# A minibinder against HypA, change by change

The starting design is a helical, 81-residue minibinder that rests its second and fourth helices against the target, hydrogenase maturation factor HypA from Actinomycetota. All structures and effects on binding here are computational predictions, not measurements.

Target sequence: MHEMGICDGILSASLDAAAKENATRVNSIDVTIGDLTEIQGEALQFAFGVLTKDTIAENAVLNITTVSALSRCADCAAEFSHGRFDAKCPECGSYMCELLQGRELRVDAIDID

Starting binder sequence: SKAAEEFLEEYKERFKDLSERQLKALREALRENEEDLDALREALKGVEGDSGAIFGFIPIFLEVHRTIRNFNENLSRKKIQ

The two are predicted to dock like this:
């Protein structure tokens, strides 16, 4: 499942950042995930519990912030929310749209000792 | 590029109702994401709809797929830092 690979990436980036600060413990990791990635939060939380075992992040809290998909119509400038398959402007029907947000995948912060 | 033009020719029936403006934007998106065209071919097997719906789907798929791939690859390249 791709959530296991994504979680491994999150944890690796967090442990690398923690090591640069000579941390002895990671208490929490904050991530931002766009809805269009279709990463399931519950699967990610499960993977996190598995992957953090026997690391300095064991028992750390994984805080997930989700971002909805939002686009702007190139023809009429309307901004609208959408899913992966329905990026059609509700005002004018155009499919000429610029994605503004919803594709995020990043570690925002870690809390360390 | 050649890969983007081959993709457009391969799927020309699905794109037959696109305007020149839409085709230009599609060509650009395909050219910027040539390494993901095989993944796009696979995804399109499950996508139905007219030319407009397919046009709207493709750039979103490519941006998301690239984001996930880059996240995983950047981790490997940044393993020291």
């Amino acid at each position: 499942m791709h959530e296991m690979g994504i979680c491994d990436g999150i944890l690796s980036a967090s442990l690398d950042a923690a090591a640069k600060e000579n941390a002895t413990r990671v208490n929490s990791i904050d991530v931002t995930i766009g809805d269009l990635t279709e990463i399931q939060g519950e699967a990610l939380q499960f993977a996190f519990g598995v992957l953090t075992k026997d690391t300095i992040a064991e028992n750390a809290v994984l805080n997930i912030t989700t971002v909805s998909a939002l686009s702007r119509c190139a023809d009429c400038a309307a901004e609208f929310s959408h899913g992966r398959f329905d990026a059609k402007c509700p005002e004018c029907g155009s499919y000429m749209c610029e994605l503004l947000q919803g594709r995020e995948l990043r570690v925002d912060a870690i809390d360390i000792d | 590029s050649k890969a983007a033009e081959e993709f457009l020719e391969e799927y020309k029936e699905r794109f037959k109702d696109l305007s020149e403006r839409q085709l230009k934007a599609l060509r650009e998106a395909l050219r910027e994401n040539e390494e993901d065209l095989d993944a796009l071919r696979e995804a399109l097997k499950g996508v139905e709809g007219d030319s407009g719906a397919i046009f709207g789907f493709i750039p979103i798929f490519l941006e998301v797929h690239r984001t996930i791939r880059n996240f995983n690859e950047n981790l490997s390249r940044k393993k020291i830092q």

On binder helix 2, R21 and Q22 lie against target M96, and R21 forms a salt bridge with target D75. Along helix 4, F55 covers target Y95 and M96, F57 meets target F85, I60 and V64 share target L36, and E63 pairs with target R103. Farther along, F71 and L75 reach the target helix around G9.

Changes are always to the binder. Each design is built from, and compared with, the best so far, called the reference.

## 1. G52V and T67Q

On helix 4, G52 grazes target Y95, and T67 grazes target R103 and L105. The variant shows far poorer predicted binding and is dropped. V52 presses against target Y95, while Q67 stays peripheral. Valine may crowd a close approach that glycine allows, though either change could be responsible.

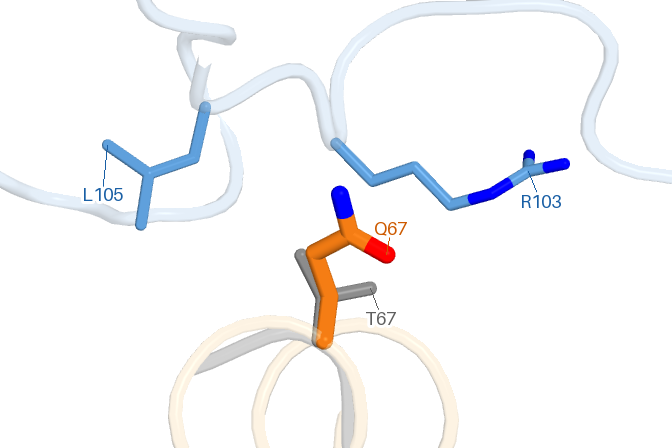
T67Q beside target R103 and L105, with the old side chain gray, the new one orange and target residues blue. These views use one predicted model apiece and draw its polar contacts as dashes; some don't hold up in repeat predictions, and the text doesn't count them.

## 2. R21K and A25L

On helix 2, R21 bridges to target D75 and touches target M96, which A25 only brushes. The modelled interface after these changes is plausibly less stable, so the reference stays. Both new residues contact target M96, but the salt bridge disappears. Added hydrophobic contact apparently cannot replace that charge pair.

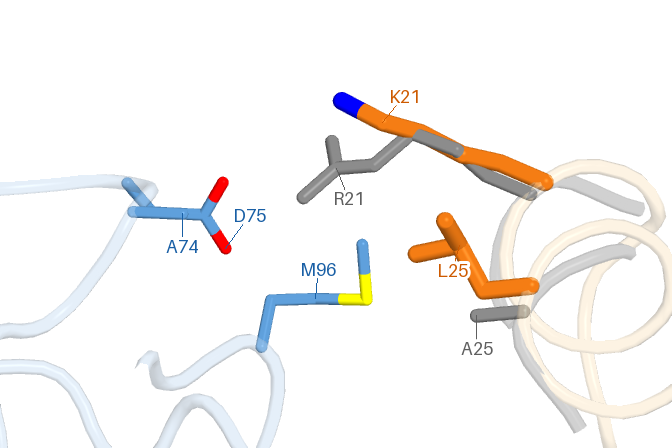
R21K and A25L with target A74, D75 and M96.

## 3. G56A and F57Y

On helix 4, G56 skims target Y95 and F57 rests on target F85. The pair seems to help predicted binding, and this design becomes the reference. A56 nestles against target A87 and Y95, while Y57 reaches target R84 as well as F85. Alanine may fill a small gap and steady the helix while tyrosine broadens the aromatic contact, but their effects are not separated.

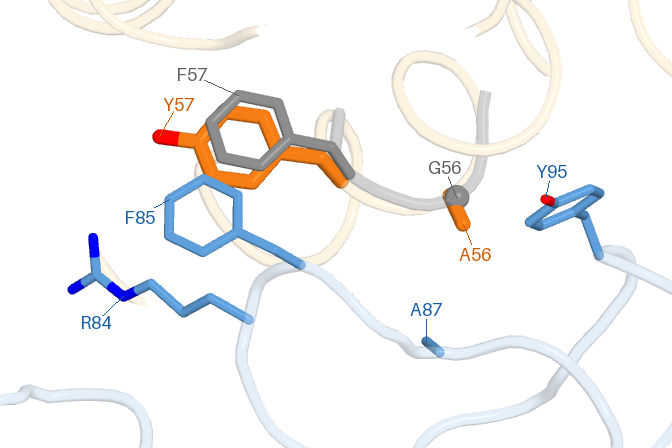
G56A and F57Y with target R84, F85, A87 and Y95.

## 4. N72L and I80Y

N72 and I80, late in helix 4, have no lasting contact with HypA. Changing them leaves predicted binding basically as it was, and neither change is kept. L72 meets target I6, while Y80 stays free. The added hydrophobic contact may be too peripheral to matter.

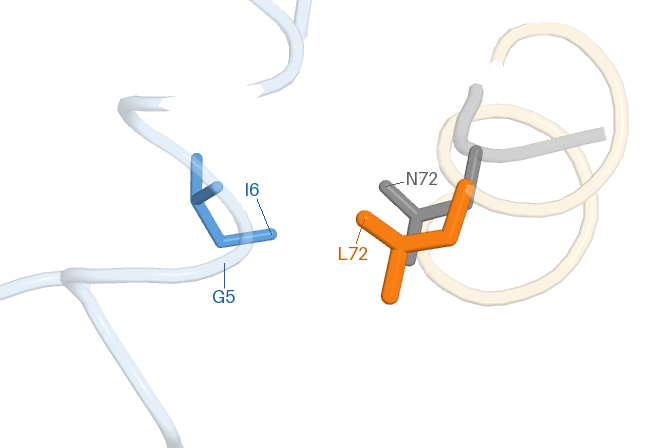
N72L with target G5 and I6.

## 5. I80E and Q81E

I80 and Q81 end the binder chain without engaging the target. Between the reference and this variant, neither is clearly the better predicted binder, so the reference stands. The glutamates find no steady partner either, which probably explains why their negative charge is tolerated.

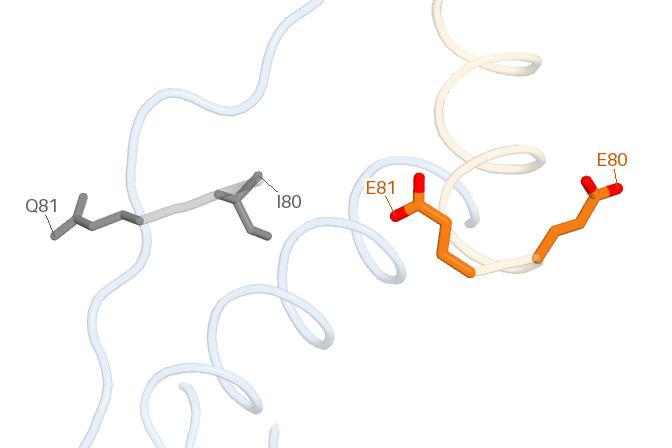
I80E and Q81E, with the old binder laid onto the new pose and no target residue close enough to draw.

## 6. G52V and Q81R

G52 lightly touches target Y95, and terminal Q81 has no steady partner. The variant shows poorer predicted binding and is set aside. V52 again leans on target Y95, binder A56 loses target A87, and R81 stays free. Valine is the likelier cause, perhaps propping the helix away from the target loop.

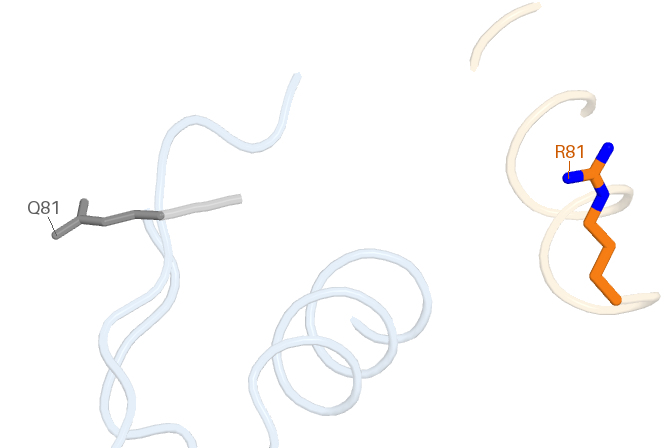
Q81R, with the old binder laid onto the new pose and no target residue near enough to show.

## 7. A53L and I60V

On helix 4, A53 brushes target Y95, while I60 sits against target L36 and R84. The computed interface is plausibly less stable afterward, and both changes are dropped. L53 lies against target Y95, and V60 keeps isoleucine's partners. The shorter valine may fill its space less well, or leucine may crowd the target tyrosine.

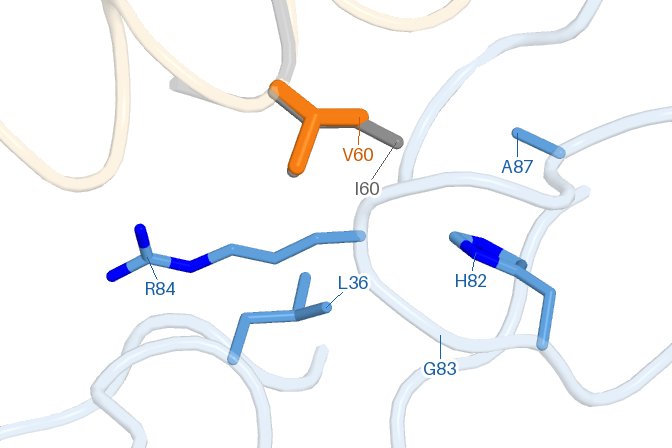
I60V with target L36, H82, G83, R84 and A87.

## 8. A25I and F61L

A25 makes glancing contact with target M96, as F61 on helix 4 does with target R84. These changes seem to hurt predicted binding and are not kept. I25 gains little, while L61 settles against target R84 and F85. Binder Y57 and I60 both lose target R84, suggesting that leucine disturbs its neighbors' packing.

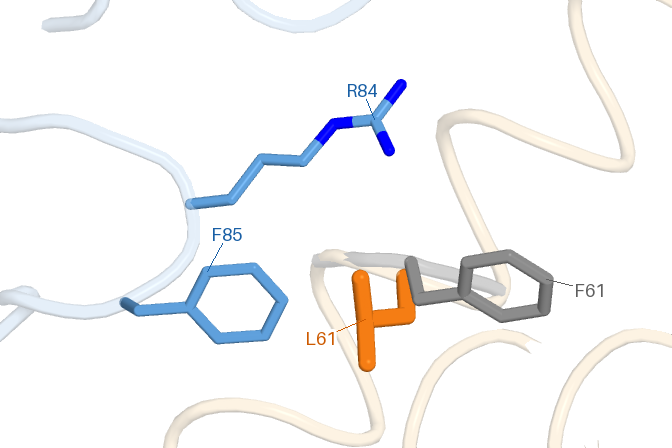
F61L with target R84 and F85.

## 9. Y57W and E63Y

Y57 lies on target R84 and F85, and E63 forms the salt bridge with target R103. The net effect is to reduce predicted binding, so the reference holds. W57 keeps the same partners, and Y63 touches target R103 without pairing charges. The bulkier rings may fit less well, and the lost bridge may contribute.

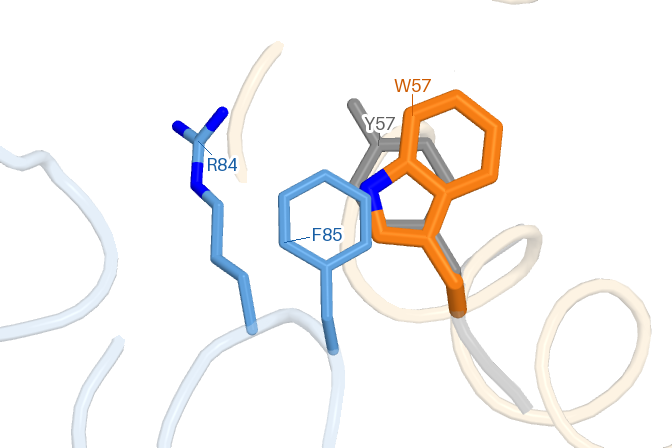
Y57W with target R84 and F85.

## 10. Q22N and A56S

Q22 rests on target M96, and A56 fits against target A87 and Y95. Of the two designs, the reference is by far the better predicted binder, and it stays. The shorter N22 nearly loses target M96, while S56 keeps alanine's partners. Reduced reach and a hydroxyl in a snug, largely nonpolar spot are both plausible costs.

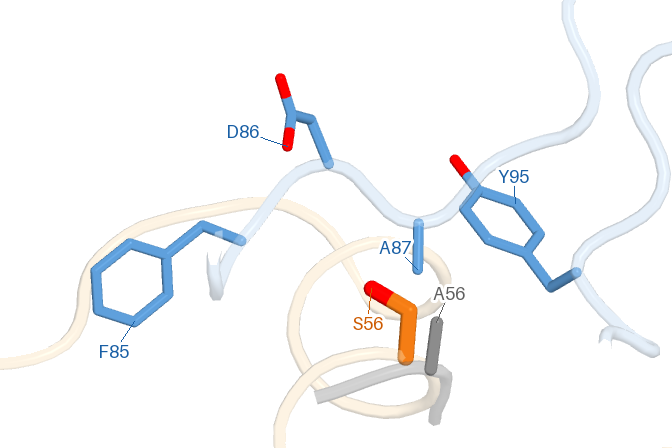
A56S with target F85, D86, A87 and Y95.

## 11. A56T and E63M

A56 contacts target A87 and Y95, while E63 pairs with target R103. The variant shows far poorer predicted binding and is discarded. T56 retains its neighbors, and M63 lies against target L99 and R103 without a salt bridge. Threonine, like serine, may be too large or polar at position 56, though neither is tested alone.

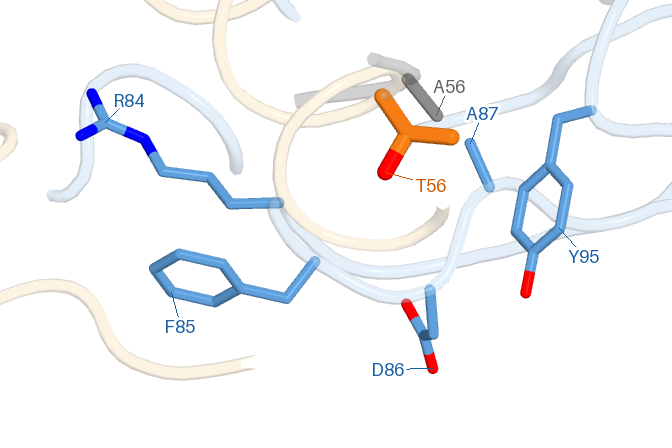
A56T with target R84, F85, D86, A87 and Y95.

## 12. A25Y and F71W

A25 skims target M96, and F71 on helix 4 sits against target G9, I10 and L105. The modelled interface is plausibly less stable with these larger rings, which are not kept. Y25 gains contact with target M96, while W71 keeps its partners and hydrogen bonds to the backbone of target I6. These added contacts do not explain the decline.

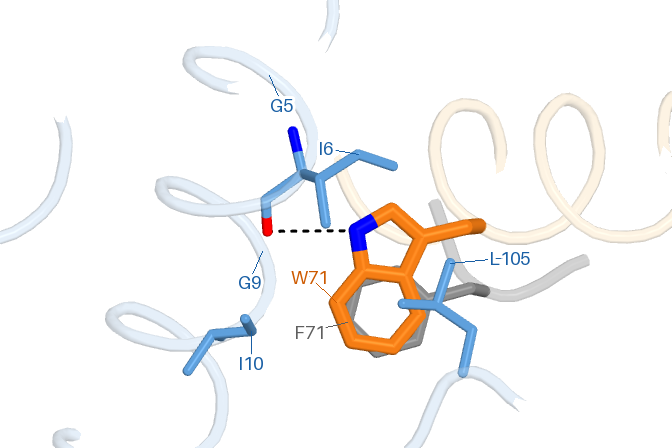
F71W with target G5, I6, G9, I10 and L105.

## 13. R21K and Y57M

R21 engages target D75 and M96, and Y57 covers target R84 and F85. The pair seems to hurt predicted binding, so the reference remains. K21 scarcely reaches either partner, and M57 holds only target F85. Lysine again fails to form the salt bridge, suggesting that arginine's longer reach matters, although losing the aromatic ring may also cost something.

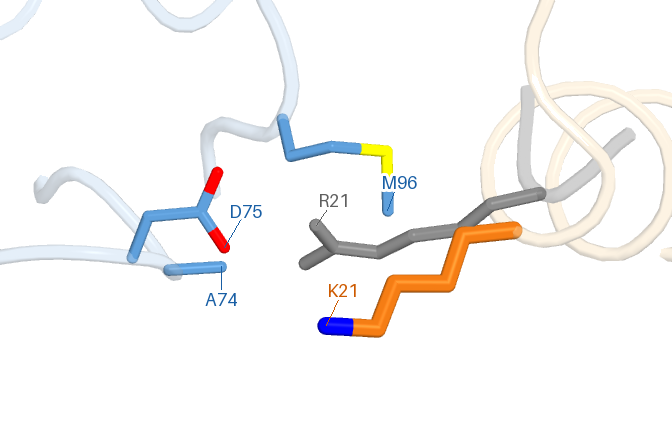
R21K with target A74, D75 and M96.

## 14. Q22E and P59K

Q22 lies against target M96, while P59, inside helix 4, has no steady partner. Together the changes boost predicted binding, giving a new reference. E22 keeps target M96, K59 grazes target C97, and binder D50 gains a hydrogen bond to target Y95, which binder A53 now also rests on. Replacing proline may let the helix seat better, but glutamate could share the credit.

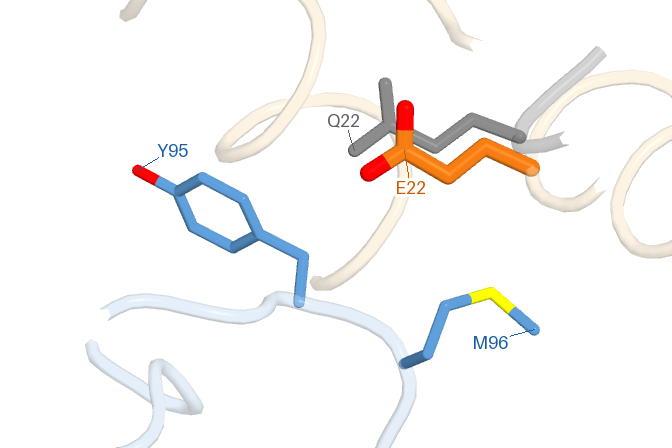
Q22E with target Y95 and M96.

## 15. E63P and T67D

E63 now touches target L99 and bridges to target R103, while T67 brushes target R103 and L105. Neither variant nor reference is clearly the better predicted binder, so the reference is retained. P63 makes little contact, but D67 takes over the salt bridge. An acid one helical turn along may compensate for the one removed.

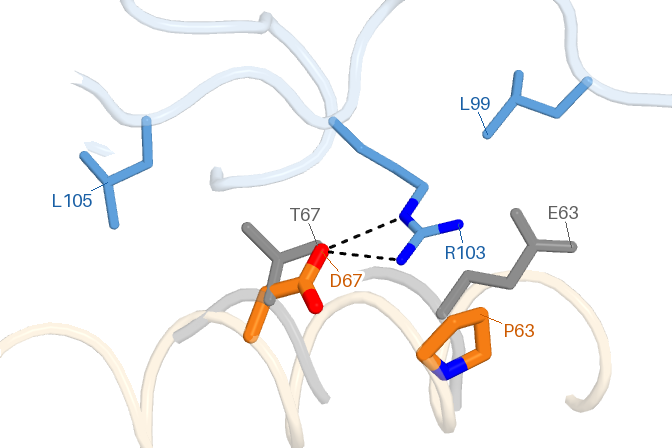
E63P and T67D with target L99, R103 and L105.

## 16. E63P and N72M

E63 contacts target L99 and R103, and N72 has no lasting partner. The variant shows essentially unchanged predicted binding and is not adopted. The binder shifts, with P63 against target R103 and M72 against target G5 and I6. The salt bridge thus appears dispensable, at least when new packing is available.

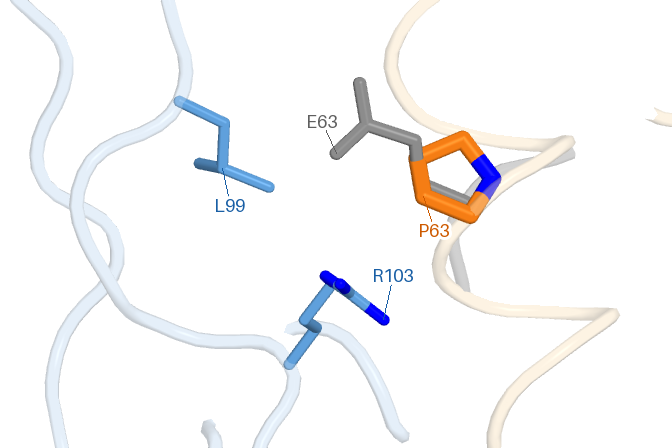
E63P with target L99 and R103.

## 17. E22Q and T67D

E22 rests on target M96, and T67 lightly touches target R103 and L105. The computed interface is plausibly less stable afterward, and the reference stays. Q22 keeps target M96, and D67 bridges to target R103, but binder R66 also comes close to that arginine. Repulsion between them, or the lost charge at position 22, may outweigh the new bridge.

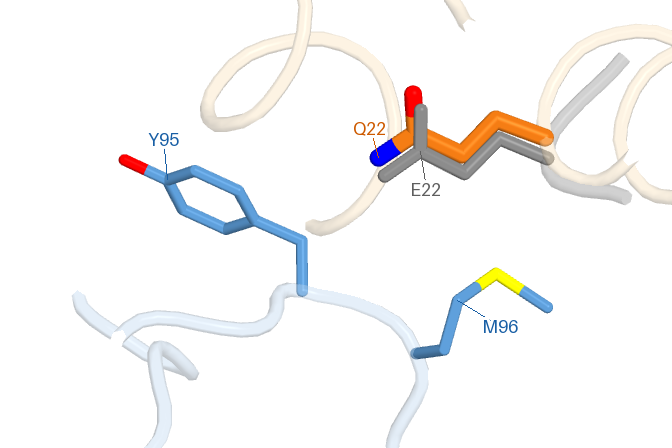
E22Q with target Y95 and M96.

## 18. T67D and N74G

T67 sits at the edge of target R103 and L105, while N74, farther along helix 4, has no steady contact. The pair seems not to matter for predicted binding and is not carried forward. D67 again pairs with target R103, and G74 stays free. With binder E63 present, another acid may be redundant.

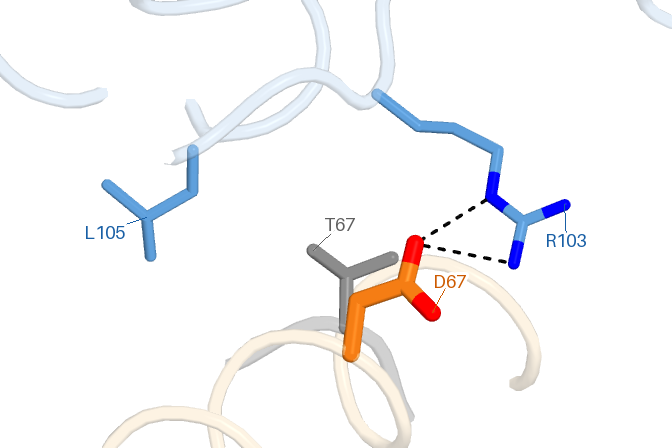
T67D with target R103 and L105.

## 19. E22Q and N72M

E22 touches target M96, and N72 does not engage HypA. These changes leave predicted binding about as it was, so the reference holds. Q22 keeps target M96, M72 grazes target G5 and I6, and binder D50 loses its hydrogen bond to target Y95. Glutamine's tolerance here hints that P59K matters more in design 14, though methionine could mask a loss.

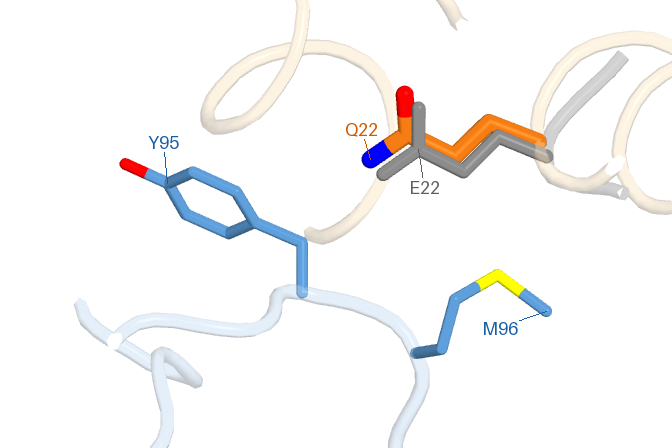
E22Q beside target Y95 and M96.

## The final design and what HypA favors

The best design overall is design 14, carrying G56A, F57Y, Q22E and P59K. Its predicted binding is far better than the starting design's, and its interface is modelled with confidence.

Final binder sequence: SKAAEEFLEEYKERFKDLSERELKALREALRENEEDLDALREALKGVEGDSGAIFAYIKIFLEVHRTIRNFNENLSRKKIQ

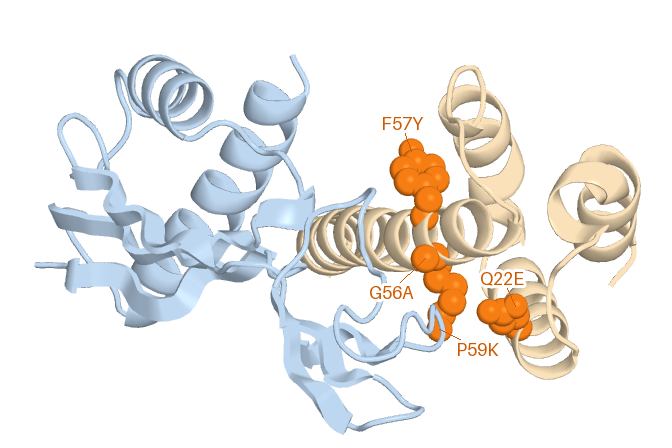
The final complex, with the target pale blue, the binder pale orange and side chains that differ from the start as orange spheres.

Because changes come in pairs, preferences at single positions are inferences. The predictions favor a close fit between binder helix 4 and the target loops bearing R84, F85, A87 and Y95. On the binder, that means glycine at 52, alanine at 53 and 56, tyrosine at 57, isoleucine at 60, and lysine rather than proline at 59. Binder F55, V64 and L75 supply hydrophobic contacts but are never varied.

On either side of this patch, the predictions favor binder R21 for pairing with target D75, glutamate or perhaps glutamine at 22 against target M96, and phenylalanine at 71 against target G9, I10 and L105. An acid at binder position 63 suits target R103 but appears replaceable, and positions 72, 74, 80 and 81 seem tolerant.

The changes to avoid, by these predictions, are valine at binder position 52, serine or threonine at 56, and lysine at 21. Extra bulk at 25, 53, 57 or 71 also appears only in designs with poorer predicted binding, apart from the modest step from phenylalanine to tyrosine at 57. On this surface, fit seems to count for more than added contact.